Reshaping a minibinder against a bacterial glyoxalase

A tyrosine on one helix of a bacterial glyoxalase, flanked by a phenylalanine and an isoleucine, marks the site addressed here. Next to this helix runs a strand bearing a proline, a leucine and an alanine, followed by an acidic loop. An 86-residue minibinder meets both features, mostly through its own strands. All the structures and binding outcomes that follow come from computation, and none has been measured.

Target sequence: MEKLNQVMLYVDDVEKAKAFWTETLEFVVVSETPLAEDYVAVEVSPTKDAETSLTIMAKEFIEKYSPEVNLGTPSLMFKEKNFDALYSKLNDLGLTGHDIVEMNGQRVFNFQDGQGNYFAVSD

Starting binder sequence: GREELEGKTFEVELRTLDEAEVVEMTFEELIDLLAEALSEETKVMAFYNPEKGEVLIVVSFPNSSIQILVDEETAEELMEAMAELR

Structure prediction before any mutation:
């Protein structure tokens, strides 16, 4: 194994997730793949050259076509250089859960995507 | 292997974000299509449904896909054949 290539994120609403990751978090769209029954897989990453991407799919599609897959949100922590600005942006949108905390010499906060999936950011 | 797929026909779904079309192809026609379309950037996904004994294979291109729904044995043979094209 050479690298972590993709992480799968299963959501209730793919278009809402696409908007959140690209418009709110300023990720880029790497690809959009049509699946069966008008479902779509949307791949996003922080930059076009990022080593790892997120591939977003509908929970309903996975329930129909691959029902043994675990639909749970992966526990992800992102690094952000503009940490305080990102916190303020997400907090103003009501998407943070608690105040910034310090953990092992790093500052950390959690955020949600507006549909019940939670993630973390460190500086 | 490939010889087990010779002479078989497949219902192949060609999709864009807006449209879908189902076309019948022989194995040879499907391999010719994939040989021209596959690149290092092409993603192949497989979605296993053990309850139905089926696999949905999705070959991904920019804003389009080729999709094939087959049983598990056929899917294994087809994916081996596709791996030989890369």
């Amino acid at each position: 194994m050479e690298k972590l290539n993709q992480v799968m994120l299963y959501v209730d609403d793919v278009e809402k997730a696409k908007a959140f990751w690209t418009e709110t978090l300023e990720f880029v769209v790497v690809s959009e793949t049509p699946l069966a029954e008008d479902y779509v897989a949307v791949e996003v990453s922080p930059t076009k050259d990022a080593e790892t991407s997120l591939t977003i799919m509908a929970k309903e599609f996975i329930e129909k076509y691959s029902p043994e897959v675990n639909l749970g949100t992966p526990s992800l922590m992102f690094k952000e250089k503009n940490f305080d600005a990102l916190y303020s942006k997400l907090n103003d949108l009501g998407l943070t859960g608690h105040d910034i905390v310090e953990m092992n010499g790093q500052r950390v906060f959690n955020f949600q995507d507006g549909q019940g999936n939670y993630f973390a950011v460190s500086d | 292997g490939r010889e087990e797929l010779e002479g078989k026909t497949f219902e192949v779904e060609l999709r864009t974000l807006d449209e879908a079309e189902v076309v019948e192809m022989t194995f040879e026609e499907l391999i010719d299509l994939l040989a021209e379309a596959l690149s290092e950037e092409t993603k192949v996904m497989a979605f296993y449904n053990p309850e139905k004994g089926e696999v949905l294979i999705v070959v991904s291109f920019p804003n389009s896909s080729i999709q094939i729904l087959v049983d598990e044995e056929t899917a294994e043979e087809l994916m081996e054949a596709m791996a030989e094209l890369r």

Each mutant carries one edit to the binder and is compared with the current lead, which at first is the starting design.

The L17K mutant ranks worse. In a binder loop, L17 rests against the target's P34 and V40, whereas lysine only grazes P34. These nonpolar side chains offer nothing to a charged group, so the loss of hydrophobic packing is the likely cost.

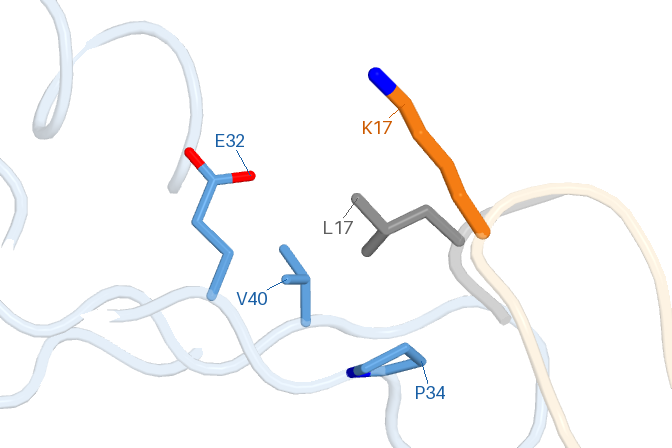
L17K is shown near target E32, P34 and V40, with the old side chain gray, the new one orange and target residues blue. These views use one predicted model apiece and draw its polar contacts as dashes; the text goes by what most predictions agree on, which may be fewer bonds.

Q67M, on the binder's fifth strand, leaves the ranking about the same. Glutamine hydrogen bonds to the target backbone at P34, L35 and A36 and packs against L35. Methionine gives up those bonds but packs against both L35 and A36, while binder L17 picks up target E32. Nonpolar contact seems able to stand in for the hydrogen bonds, though the edit is not kept.

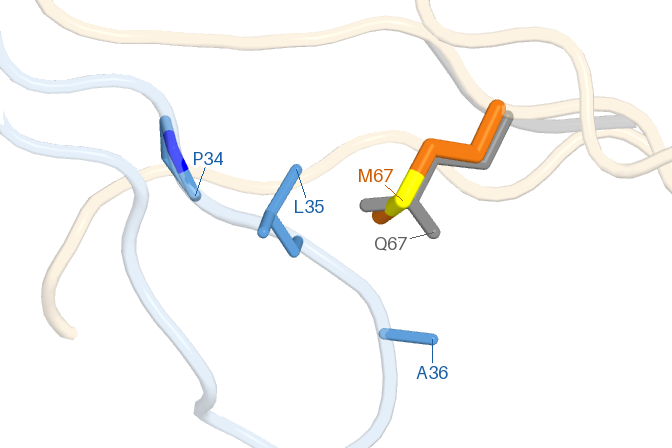
Q67M is shown with target P34, L35 and A36.

With K43F, the modelled interface is essentially unchanged. K43, on the binder's third strand, forms a salt bridge with target E43, and phenylalanine merely brushes target S31 and T33. The bridge may be worth little, as is common for charge pairs that compete with water.

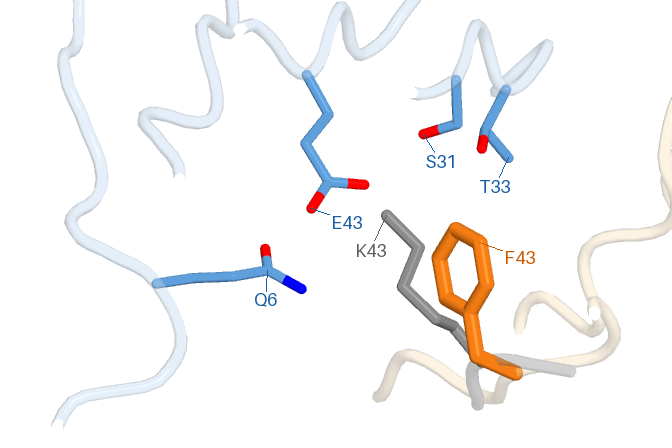
K43F is shown with target Q6, S31, T33 and E43.

Y48Q performs about as well in silico as the current lead. This third-strand residue hydrogen bonds to target S66 through its backbone, which glutamine does just as tyrosine did. Binder R15 also gains packing and a backbone hydrogen bond at target E37, without evident benefit.

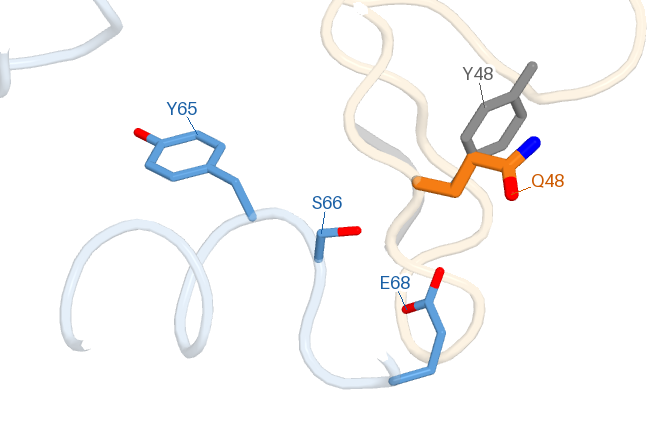
Y48Q is shown with target Y65, S66 and E68.

The S60R mutant is a poorer predicted binder. On the fourth strand, S60 packs against target T33 and hydrogen bonds to it. Arginine keeps both interactions and adds a hydrogen bond to target S31 and a salt bridge to target E43, but binder Q67 loses its bond to the backbone of target L35. The bulkier side chain may disturb the neighboring fit by more than its new polar contacts repay.

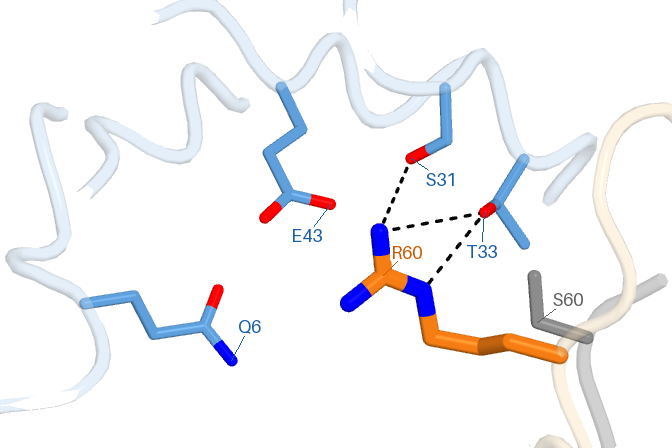
S60R is shown with target Q6, S31, T33 and E43.

F47L makes the modelled interaction weaker. From the third strand, F47 packs against target M57, F61, I62, Y65 and S66. Leucine retains F61, Y65 and S66 but falls short of M57 and I62. Binder M45 shifts from target T33 to M57, and binder S60 and Q67 lose hydrogen bonds to target T33 and L35, respectively. A smaller side chain apparently underfills this hydrophobic patch and lets the binder settle differently.

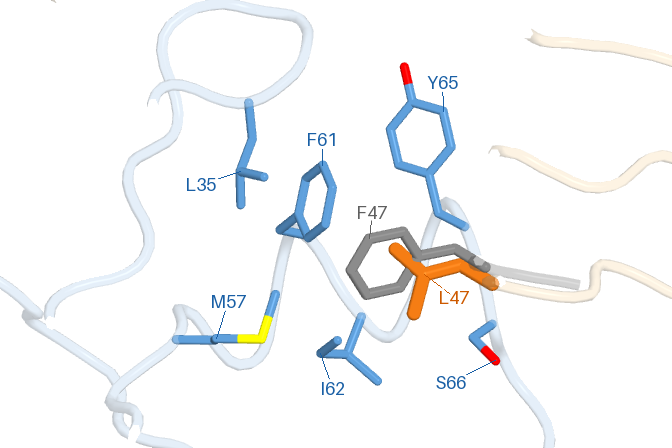
F47L is shown with target L35, M57, F61, I62, Y65 and S66.

N49W ranks far worse. N49, at the end of the binder's third strand, hydrogen bonds to the backbone of target K64 and lies against P67. With tryptophan, no reliable bound arrangement emerges, so there are no new contacts to inspect. The large ring system plausibly cannot fit where the small amide sits.

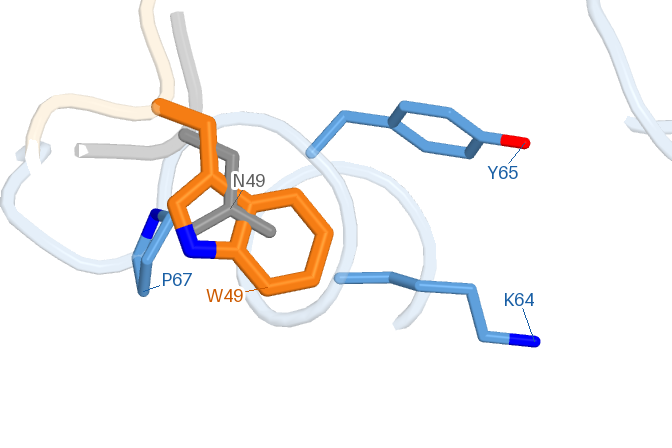
N49W is shown with target K64, Y65 and P67.

N49F also underperforms by a wide margin in silico, and again the binder's placement is uncertain. Phenylalanine is smaller than tryptophan but still bulky, and it cannot donate a hydrogen bond to target K64. These two mutants do not separate the cost of crowding from that of the missing bond.

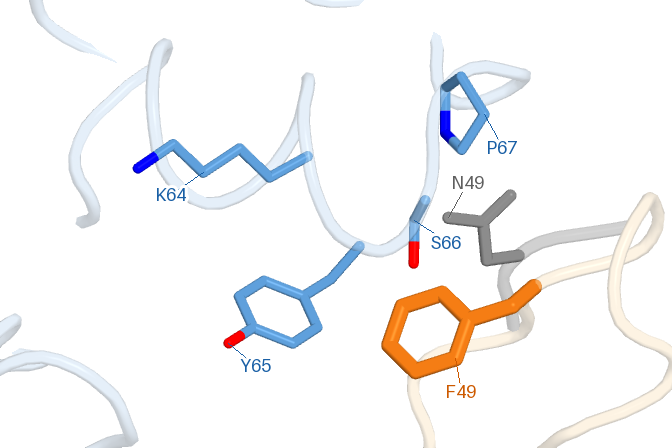
N49F is shown with target K64, Y65, S66 and P67.

With F47V, the modelled interface deteriorates sharply. The phenylalanine's packing across the target helix gives way to a complex that cannot be placed with confidence. Valine is shorter than leucine and fares worse, which suggests that position 47 needs reach as well as hydrophobicity.

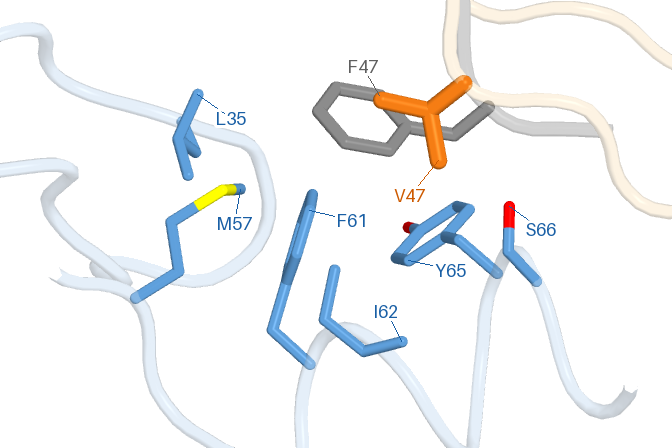
F47V is shown with target L35, M57, F61, I62, Y65 and S66.

The F61V mutant ranks better and becomes the current lead. The binder's F61, on its fourth strand and distinct from the target's F61, only skims target E32, and valine makes no lasting contact with the target. Binder R15 gains packing and a backbone hydrogen bond at target E37, but it did so in Y48Q without benefit, so the contacts do not explain the result. Valine's preference for strands may help the binder's own structure.

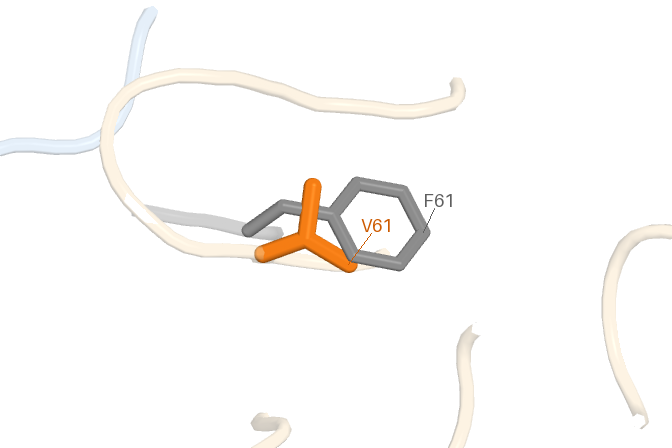
F61V is shown on the binder, with no target residue close enough to draw.

E24K ranks level with the current lead, which still carries only F61V. Neither glutamate nor lysine at this second-strand position makes steady contact with the target. Binder K43 gains a hydrogen bond to target S31, but reversing a charge away from the interface has little apparent effect.

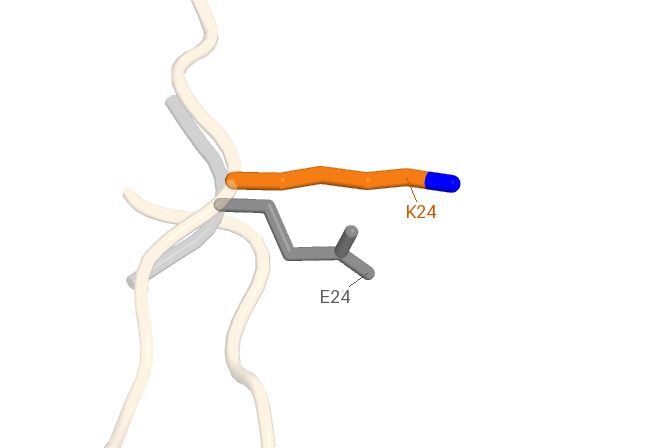
E24K is shown on the binder, with no target residue close enough to draw.

L56A makes the modelled interaction much weaker. L56, on the fourth strand, packs against target F61 and Y65, the same aromatic pair that binder F47 touches, and alanine reaches neither. Binder R15 also moves from target E37 toward L35 and A36, and F47 loses a contact it has with target L35 in the current lead. Shortening the leucine probably opens a gap in the main hydrophobic cluster.

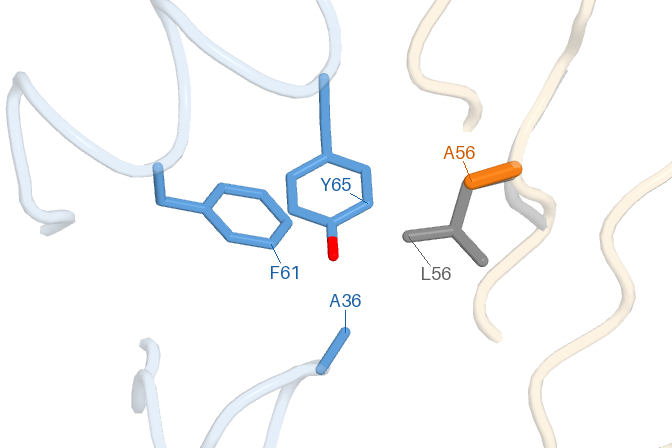
L56A is shown with target A36, F61 and Y65.

N49F, now made on the lead carrying F61V, is a far poorer predicted binder. Once more, replacing the asparagine that engages target K64 and P67 leaves no dependable model of the complex. F61V evidently does not make an aromatic ring acceptable here.

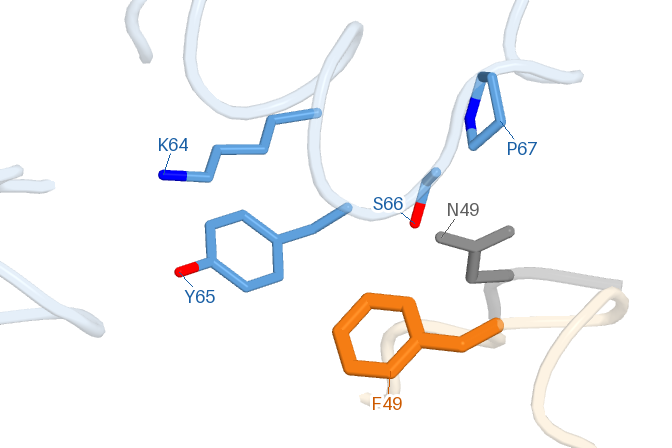
N49F is shown with target K64, Y65, S66 and P67.

Q67V outperforms the current lead in silico and is carried forward with F61V. Valine gives up glutamine's hydrogen bonds to the target backbone and its packing on L35, and rests against A36. Binder L56 now reaches A36 too, while F47 loses touch with L35. Methionine, tested on the starting design, dropped the same bonds with no net change, so removing them is unlikely to be the whole explanation. A compact, strand-favoring side chain may let the two surfaces sit together more snugly.

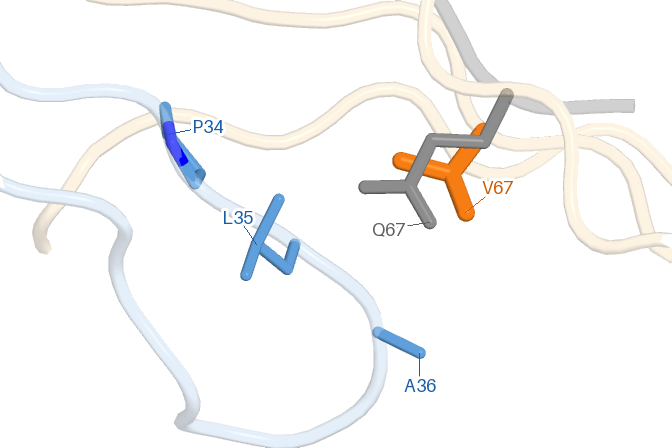
Q67V is shown with target P34, L35 and A36.

The modelled interface deteriorates with V58Q. On the fourth strand, V58 packs against target L35. Glutamine keeps that contact and adds hydrogen bonds to the backbone of target P34 and A36, and binder N63 gains a backbone bond to target E32. However, binder R15 trades its hold on target E37 for packing on D38, and M45 leaves target T33. The new bonds may not repay the cost of stripping water from an amide and displacing its neighbors.

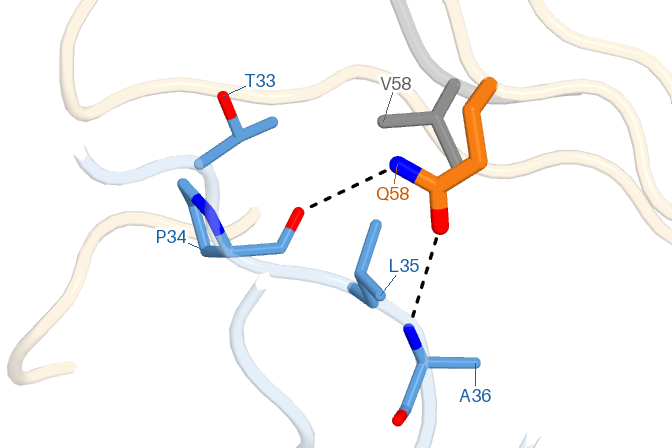
V58Q is shown with target T33, P34, L35 and A36.

K43L is neither a better nor a poorer predicted binder. The salt bridge to target E43 disappears, and leucine makes only glancing contact with target Q6. Together with K43F, this suggests that the charge pair is dispensable and that a hydrophobic replacement finds little to grip.

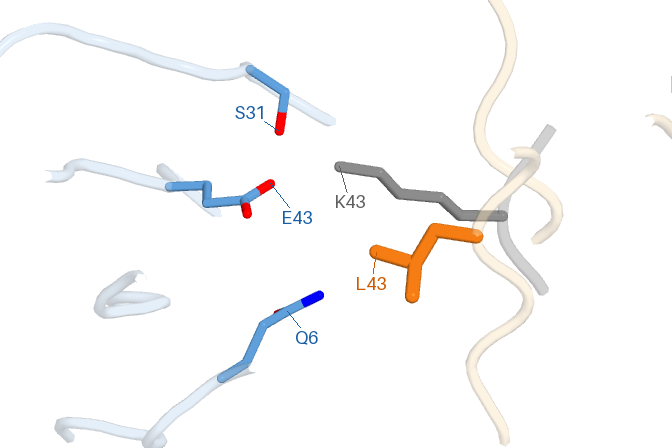
K43L is shown with target Q6, S31 and E43.

E51L makes no appreciable difference to the ranking. In the loop after the binder's third strand, glutamate and leucine alike hardly reach target P67. Added hydrophobicity probably brings nothing when so little of it is buried.

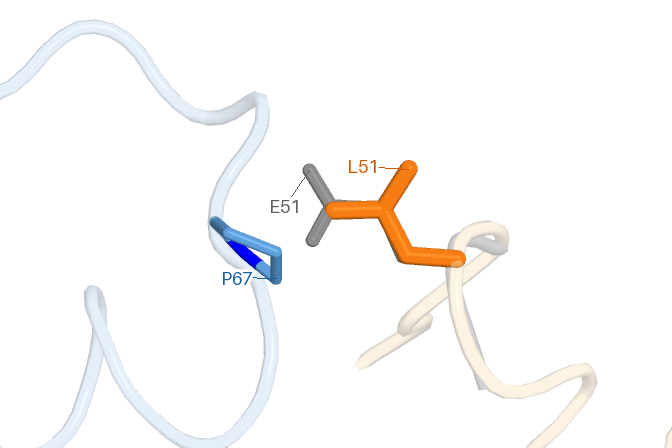
E51L is shown with target P67.

F47V, made on the lead carrying F61V and Q67V, ranks far worse. This time a bound arrangement is obtained, in which valine touches target F61, Y65 and S66 but misses M57 and I62. Binder M45 swings from target T33 to L35 and M57, N49 gains target Y65, and S60 loses T33 altogether. The neighbors seem to shift toward the space the ring has vacated, at the expense of their hold on the target strand.

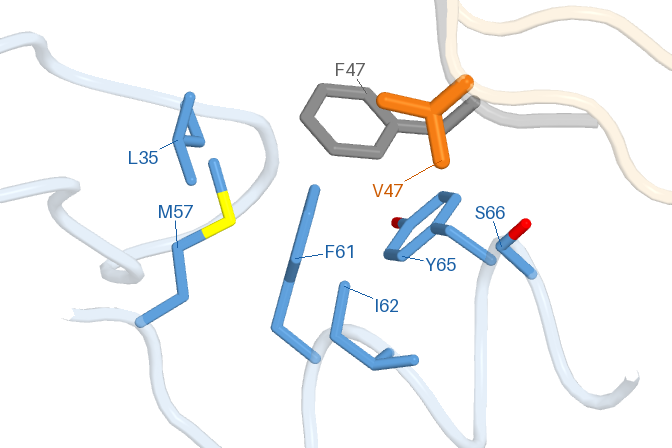
F47V is shown with target L35, M57, F61, I62, Y65 and S66.

The best design overall carries F61V and Q67V. It ranks far better than the starting design, and its interface is predicted with confidence.

Final binder sequence: GREELEGKTFEVELRTLDEAEVVEMTFEELIDLLAEALSEETKVMAFYNPEKGEVLIVVSVPNSSIVILVDEETAEELMEAMAELR

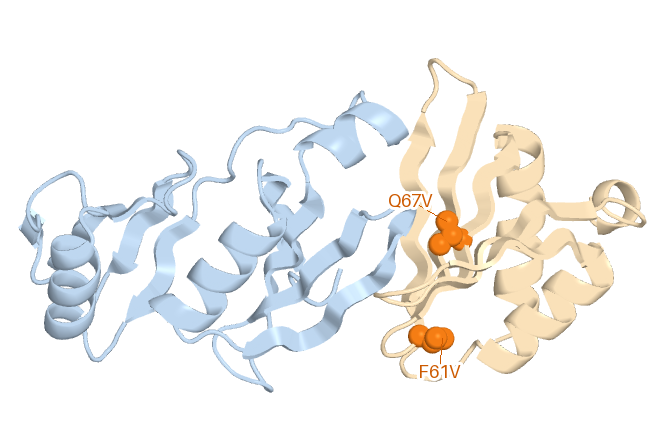
The final complex is shown with the target pale blue, the binder pale orange and the side chains changed by F61V and Q67V as orange spheres.

The predictions favor a binder that fully covers the target's hydrophobic patch around M57, F61, I62 and Y65, with a large aromatic ring at binder position 47 and leucine at 56. Beside target K64 and P67, they favor the small, hydrogen-bonding asparagine at 49. Along the target strand, the preferred side chains are leucine at 17 against P34 and V40, valine at 58 against L35, serine at 60 against T33 and valine at 67 against A36. Valine is also preferred to phenylalanine at 61, just off the interface. Binder R15 pairs with target D38 and S65 bonds to the backbone of target P34, but neither is edited, so their worth is untested. Positions 24, 43, 48 and 51 tolerate the replacements tried.

The predictions disfavor shrinking 47 or 56, placing an aromatic ring at 49 and putting lysine at 17. They also disfavor the long polar side chains tried at 58 and 60, even though these add hydrogen bonds. On this target, the modelled interaction appears to depend more on well-fitted nonpolar packing than on extra polar contacts.